A minibinder and its variants against an XRE family regulator

The starting design is a 93-residue minibinder that rests its third and fourth helices against a transcriptional regulator of the XRE family from Comamonadaceae.

Target sequence: MPSSTLMNGPQQEPLQPAAVVIADLSGLGAQIRAMRKAQQLRIDDTAALCGVSLDLLSRLENGKGGVGSDKLLAVLDGLGLAMVIAPKQDALMARLPRA

Starting design: MEVRFGGYRLAPAPTVREHSRGVEAMLEEMGLEEMLRAFRRLASGPSDEASIVRRARAFRREFRESEEASLAHQIGNNYIKLALEEARRRARQ

Here is the predicted structure of the unmutated complex.
């Protein structure tokens, strides 16, 4: 394989897997942890990158409460995750995987 | 290990400097001149950990509202991983 596989323009690959339905903090935390590990980031570096404390990120990854919504959004943003809000019926009809 | 940014792939590089050259070439090929200039600022700053984190956050924030936000996040997060690893390795020597 060539050392560089640059393709024509920014639409080179198919989109990544579809969104995941989150029903509780345990599922949310698991998704956050999975995204961090996919990027091979240490948890302390991730906390710094997201502008949150290590304790807060640890609680979030483990599905614990007590994390403010502004901090949650900062973590999602820092890991390149988006929150999509939709009626439950739309998510069921789309048959999205559940976390 | 191969580095990926969406549909683009870069060969592994032995140093952060060599990696950065690959990212710059990729951004130039894609015609992303503003991101190329911003990445050069990210890659040319001090090598202490606090500075690396601060600059990576600024880089991602600069493109937060653009169509290329996902790319900027991937580039910035990968840079911080590699740069912090290199900084720690050098500190042990």
């Amino acid at each position: 394989m060539p050392s560089s596989t640059l393709m024509n323009g920014p639409q080179q690959e198919p989109l990544q897997p579809a969104a995941v339905v989150i029903a509780d903090l345990s599922g949310l935390g698991a998704q956050i942890r999975a995204m961090r590990k996919a990027q091979q980031l240490r948890i302390d570096d991730t906390a710094a990158l997201c502008g949150v404390s290590l304790d807060l990120l640890s609680r979030l990854e483990n599905g614990k409460g007590g994390v403010g919504s502004d901090k949650l959004l900062a973590v999602l943003d820092g890991l390149g995750l988006a929150m999509v809000i939709a009626p439950k019926q739309d998510a069921l009809m789309a048959r999205l995987p559940r976390a | 290990m191969e580095v990926r940014f969406g549909g683009y792939r870069l060969a592994p590089a032995p140093t952060v400097r060599e990696h950065s050259r690959g990212v710059e070439a990729m951004l130039e090929e894609m015609g992303l001149e503003e991101m190329l200039r911003a990445f050069r600022r990210l890659a040319s700053g001090p090598s202490d950990e606090a500075s690396i984190v601060r600059r990576a956050r600024a880089f991602r924030r600069e493109f937060r509202e653009s169509e290329e936000a996902s790319l900027a996040h991937q580039i910035g997060n990968n840079y911080i991983k590699l740069a912090l690893e290199e900084a720690r390795r050098r500190a042990r020597q």

All structures and effects described here are computed predictions, plausible but unconfirmed by measurement.

Binder Arg57, Arg60, Asn77 and Ile80 gather around target Leu49, while binder Lys81 lies against target Gln40 and Leu41. Binder Arg9, Arg64 and Arg88 form salt bridges with target Glu13, Asp77 and Asp45, respectively. Each step is made from, and compared with, the reference, meaning the best design so far.

Is predicted binding lower or higher after K81H? Much lower. Binder Lys81, in helix 4, hydrogen-bonds to target Gln40 and packs against Gln40 and Leu41. The shorter, stiffer histidine may be unable to do the same, though the variant has no reliable pose to show this.

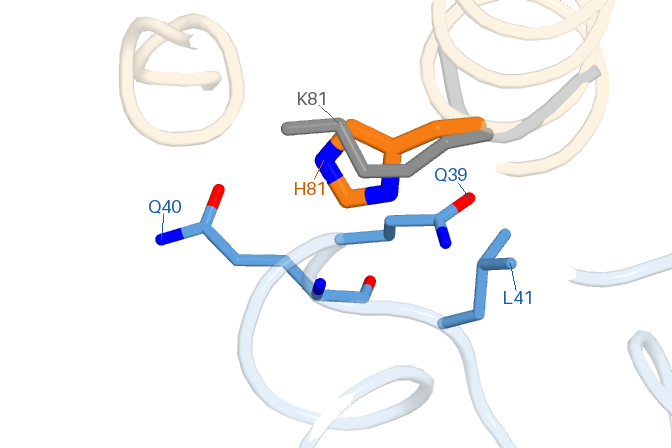
K81H laid onto the reference pose near target Gln39, Gln40 and Leu41, with the old side chain gray, the new one orange and target residues blue. The close-ups each come from a single predicted structure, whose polar contacts are dashed; the description keeps to bonds found in a majority of the models.

Is V53L/R60L/K81N/R88Q bad news for binding? Yes, predicted binding suffers badly. The changes replace binder Val53 against target Ala48, along with three basic residues that bond to target Gln40, Asp45 and the backbone of Leu49 and Gly78. The new contacts are uncertain, and no single change can be blamed.

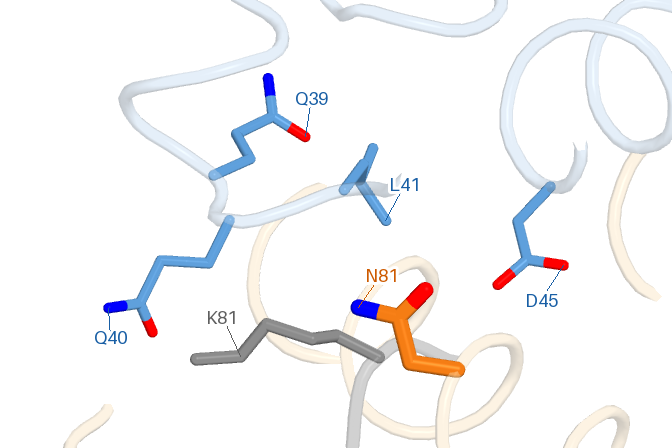
K81N beside target Gln39, Gln40, Leu41 and Asp45.

Is R9Y/R60K/H73Y/R88H likely to strengthen binding? No, it is predicted to weaken it. The binder gives up the arginines that pair with target Glu13 and Asp45, and alters Arg60 and His73, both hydrogen-bonded to the target backbone. Lost polar contacts are a plausible cause, but the variant cannot be placed with confidence.

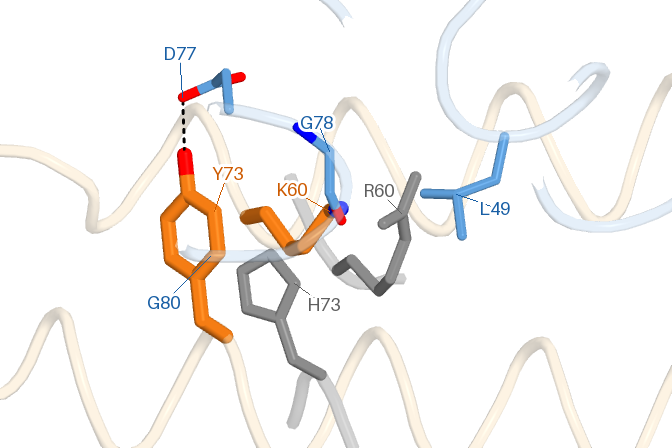
H73Y and R60K near target Leu49, Asp77, Gly78 and Gly80.

Is binding lost with K81L? Yes, modelled binding declines sharply, and no dependable pose emerges. Leucine keeps a nonpolar surface but cannot make the lysine's hydrogen bond to target Gln40. The interface as it stands appears to rely on that polar tip.

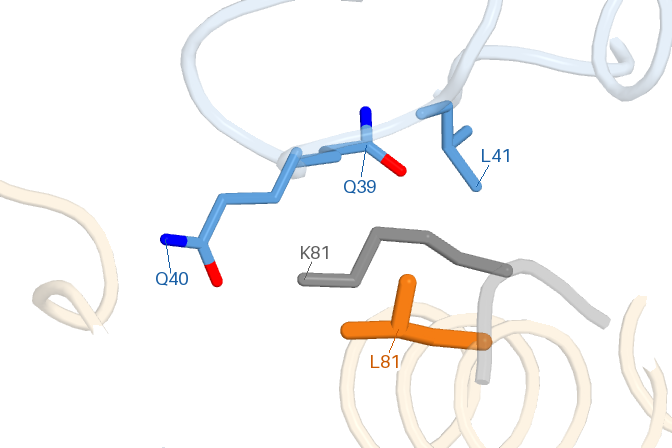
K81L beside target Gln39, Gln40 and Leu41.

Does G7Y/R9T/K81L/R88D leave predicted binding lower or higher? Far lower. K81L is already damaging alone. In addition, a bulky ring replaces binder Gly7, which only grazes the target, the arginine paired with target Glu13 goes, and binder Asp88 could repel target Asp45. Without a trustworthy pose, their shares are unknown.

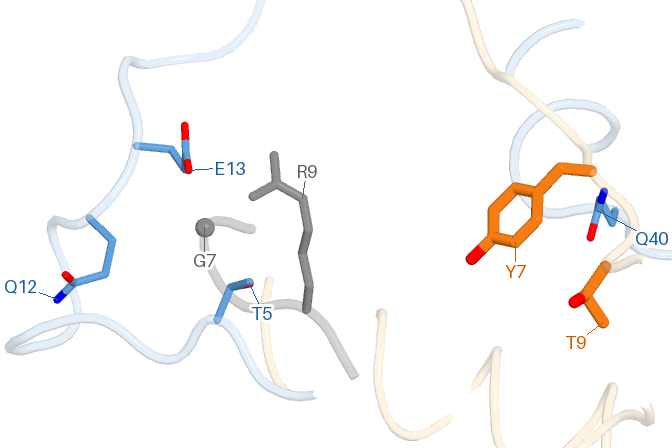
G7Y and R9T laid onto the reference pose, with target Thr5, Gln12, Glu13 and Gln40.

Does E29D/R57L spell trouble for binding? Yes, computed binding drops steeply. Binder Glu29 has no lasting target contact, whereas Arg57 lies against target Leu49 and hydrogen-bonds to its backbone. A leucine side chain cannot make that bond, so R57L is the likelier cause, although it is not isolated and the new pose is uncertain.

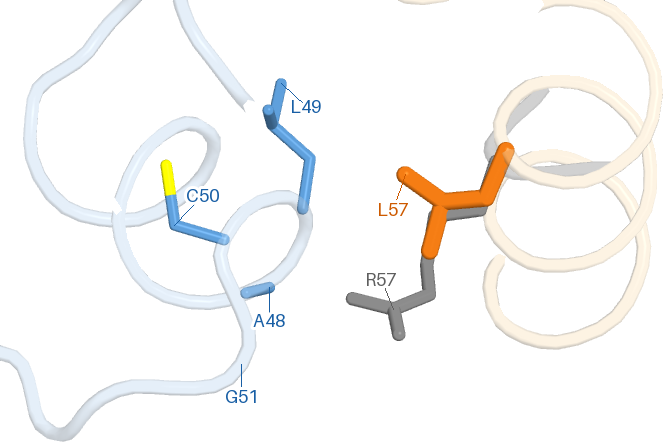
R57L near target Ala48, Leu49, Cys50 and Gly51.

Should we expect Y8N/R60L/R64N/L84Y to strengthen binding? No, the prediction is much weaker binding. The binder loses the ring against target Met7, the backbone bonds of its Arg60 and the salt bridge to target Asp77, and puts a larger residue beside target Asp45. No clear pose remains to separate these effects.

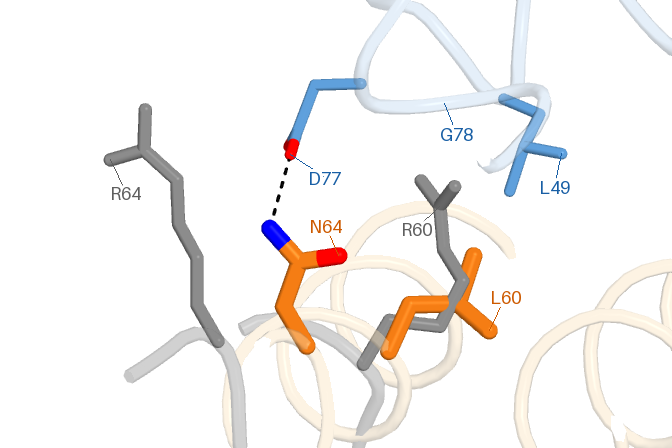
R60L and R64N near target Leu49, Asp77 and Gly78.

Is binding lost with A56R? No, a large gain is predicted. Binder Ala56, in helix 3, makes no steady contact, but arginine reaches target Leu49, probably packing with the nonpolar stem of its side chain.

The pose also shifts. Binder Val53 now touches target Leu49, binder Arg60 forms a salt bridge with target Asp77, and binder His73 hydrogen-bonds to target Gln39. In exchange, Arg60 gives up its packing against Leu49 and its bond to the target's Gly78 backbone, and His73 leaves the Asp77 backbone. The benefit may therefore extend beyond the new side chain. A56R is carried forward in the new reference.

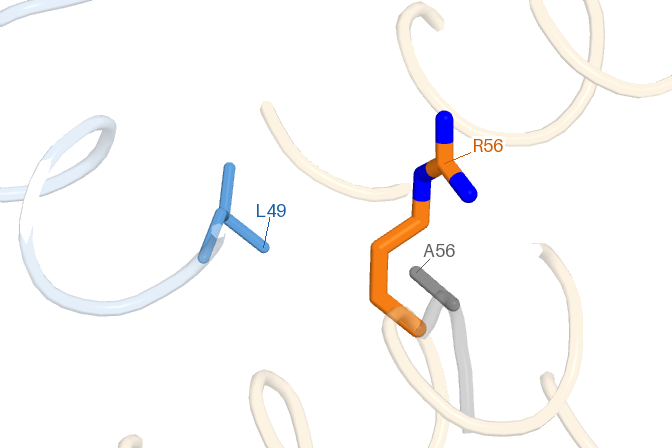
A56R beside target Leu49.

Is predicted binding lower or higher after F5Q/I80F? Higher. Binder Ile80 touches only target Leu49, while Phe80 spans target Leu41, Asp45 and Leu49. The pose shifts again, and binder Val53 parts from Leu49. Binder position 5 has no steady contact before or after, so the broad aromatic ring is the likelier source of the gain. Both changes join the reference.

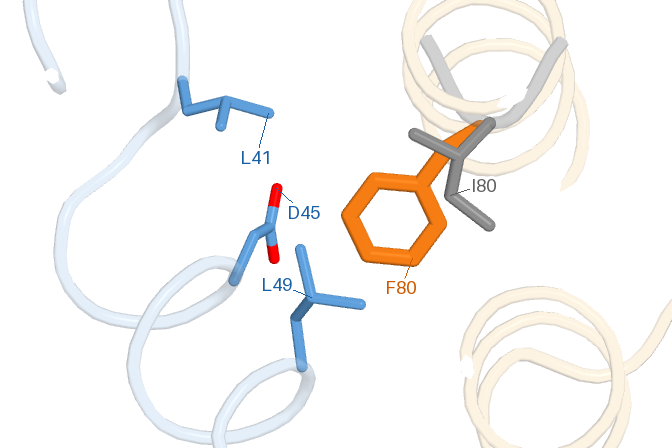
I80F with target Leu41, Asp45 and Leu49.

Is V53I/R60L/G76A/N77I bad news for binding? Yes, predicted binding suffers greatly. The binder loses the polar groups by which Arg60 holds target Asp77 and the Leu49 backbone, and by which Asn77 holds target Gln39. Extra bulk at binder positions 53 and 76 might also interfere, but the pose is too uncertain to tell.

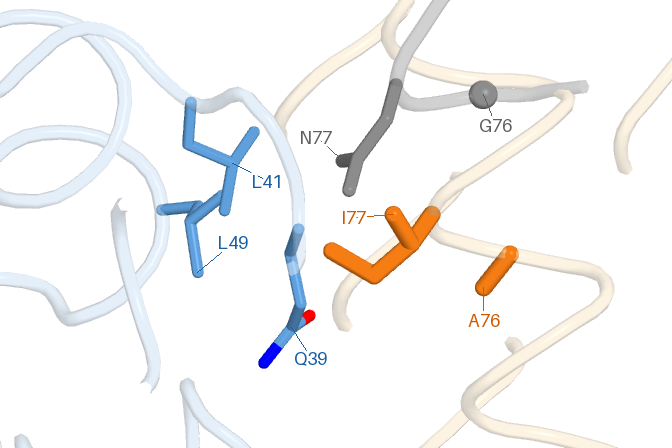
N77I and G76A near target Gln39, Leu41 and Leu49.

Is S70T/R88W likely to strengthen binding? No, it is expected to weaken it severely. Binder Ser70 has no regular target partner, but Arg88 pairs with target Asp45, despite the like charge of target Arg42 nearby. Trading that salt bridge for a large neutral ring is the more obvious suspect, though no reliable pose confirms it.

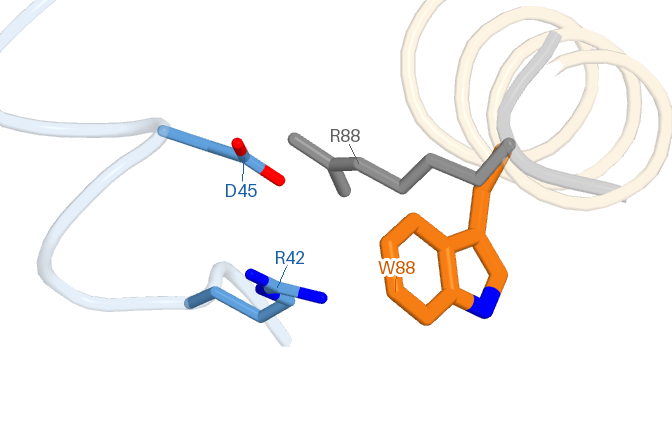
R88W laid onto the reference pose, with target Arg42 and Asp45.

Is binding lost with S70N/K81L? No, predicted binding is essentially preserved. Binder position 70 still makes no steady contact. Binder Leu81 keeps the packing against target Gln40 and Leu41 but loses the bond that the lysine now makes to the target's Gln39 backbone. As the pose shifts, binder Asn77 switches from the side chain of Gln39 to that backbone.

K81L is very costly in the starting design, so this switch, or the added support of binder Arg56 and Phe80, may be compensating. The reference stays as it is.

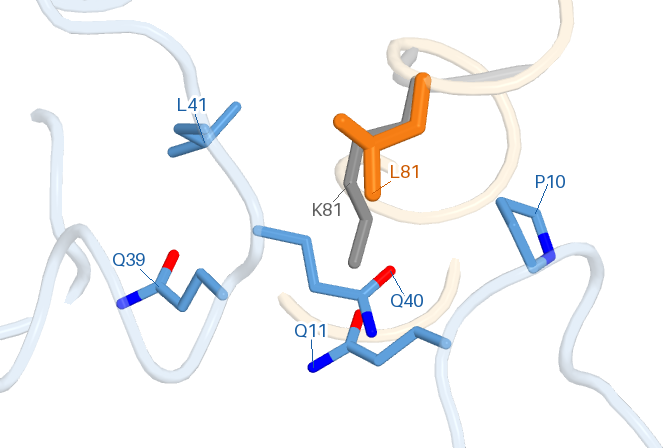
K81L with the old binder laid onto the new pose, near target Gln39, Gln40 and Leu41.

Does N77V make modelled binding lower or higher? Much lower. Valine cannot replace the hydrogen bond from binder Asn77 to target Gln39, and the variant finds no convincing pose. That bond seems important in this reference.

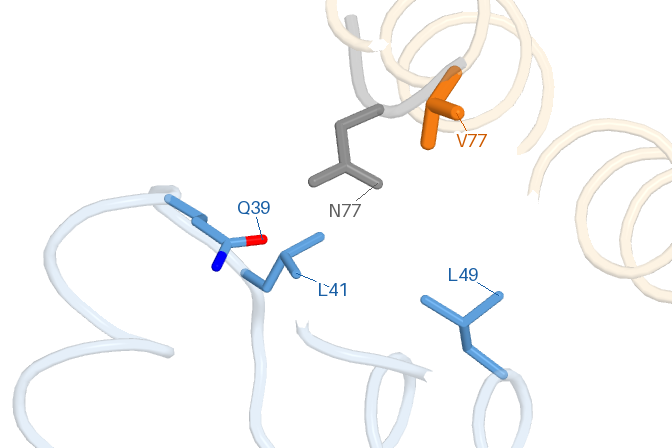
N77V laid onto the reference pose, with target Gln39, Leu41 and Leu49.

Is Q5F/R56T/R60L/N77V bad news for binding? No, it is good news: predicted binding rises. Binder Thr56 keeps the contact with target Leu49, and binder Leu60 packs there too, in place of the arginine's backbone bond and salt bridge. Binder Val77 gives up the bond to target Gln39 and rests against target Leu41. The restored Phe5 has no steady target contact.

N77V alone does badly, as does every earlier combination containing R60L. One reading is that, together with Thr56 and Phe80, they build a continuous nonpolar surface over the target's leucines, which repays the lost polar bonds. No single change can take the credit, and all four enter the reference.

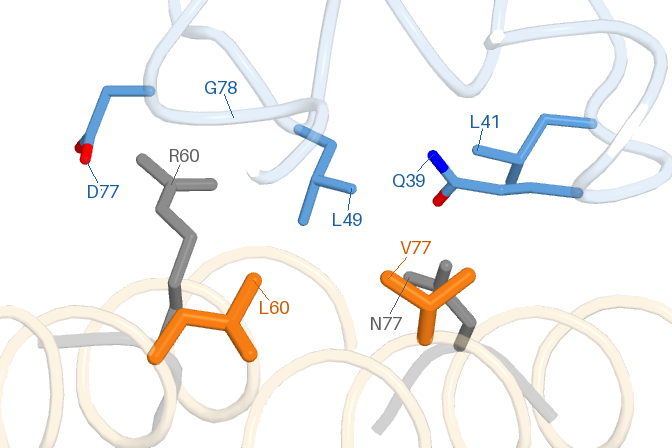
R60L and N77V with target Gln39, Leu41, Leu49, Asp77 and Gly78.

Is G6F likely to strengthen binding? No, it is predicted to be about neutral. Binder Gly6, in a loop, only brushes target Pro14, while Phe6 lies against target Leu15. This contact outside the main helical patch apparently adds little, and the change is not kept.

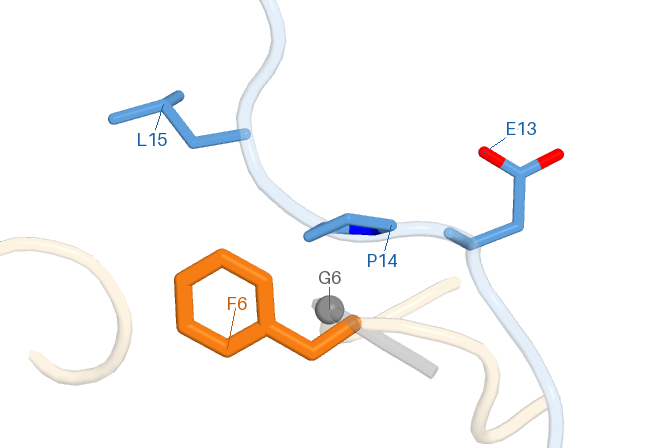
G6F with the old binder laid onto the new pose, near target Glu13, Pro14 and Leu15.

Is binding lost with R64G/K81R? No, computed binding holds about level. Binder Gly64 gives up the packing and salt bridge with target Asp77. Binder Arg81 keeps the bond to the target's Gln39 backbone and packs against Gln40 instead of Leu41, while binder Val77 gains contact with Gln39. The salt bridge may be dispensable here, or the changes may offset each other. Neither is carried forward.

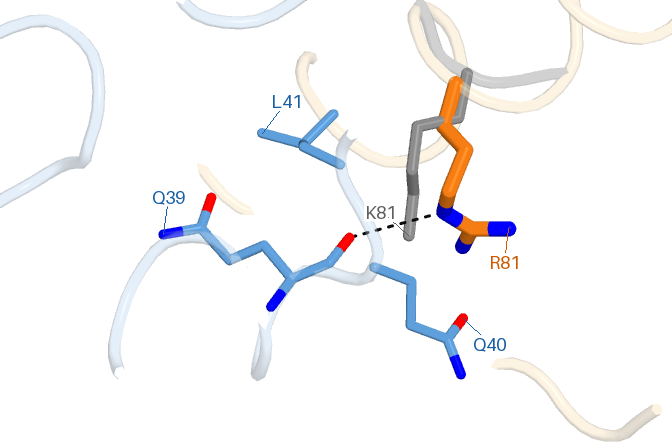
K81R beside target Gln39, Gln40 and Leu41.

The best design overall comes from the Q5F/R56T/R60L/N77V step and differs from the start by A56T/R60L/N77V/I80F. Its interface is confidently modelled, and its predicted binding is far better than the start's.

Final design: MEVRFGGYRLAPAPTVREHSRGVEAMLEEMGLEEMLRAFRRLASGPSDEASIVRRTRAFLREFRESEEASLAHQIGVNYFKLALEEARRRARQ

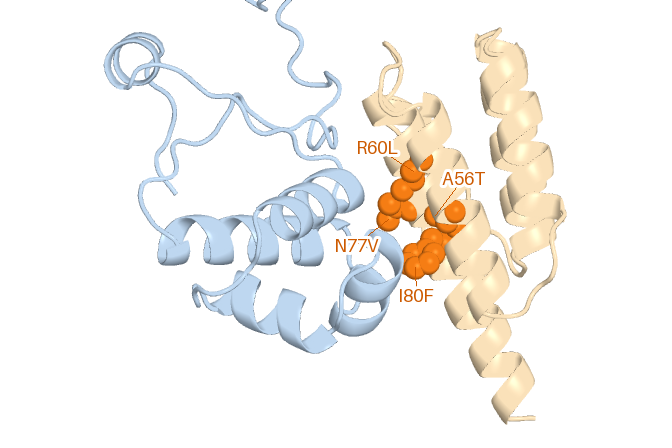
The whole final complex, with the target pale blue, the binder pale orange and side chains that differ from the start as orange spheres.

The predictions favor a binder that covers target Leu41 and Leu49 with nonpolar surface from helices 3 and 4. On the binder, that means an aromatic ring at 80, a side chain at 56 that reaches Leu49, and leucine at 60 with valine at 77, a pair seen to help only alongside Thr56.

Around this patch, they favor polar partners: binder Arg57 for the target's Leu49 backbone, binder His73 and Lys81 for target Gln39, and binder Arg88, with Leu84 packing nearby, for target Asp45. Every variant replacing Arg57, His73, Leu84 or Arg88 fares worse, though none isolates the change. Binder positions 6 and 64 look more forgiving in the final design, and position 81 tolerates substitution only in the improved interfaces. The main thing the predictions advise against is removing a hydrogen bond or salt bridge when the surrounding packing cannot make up for it.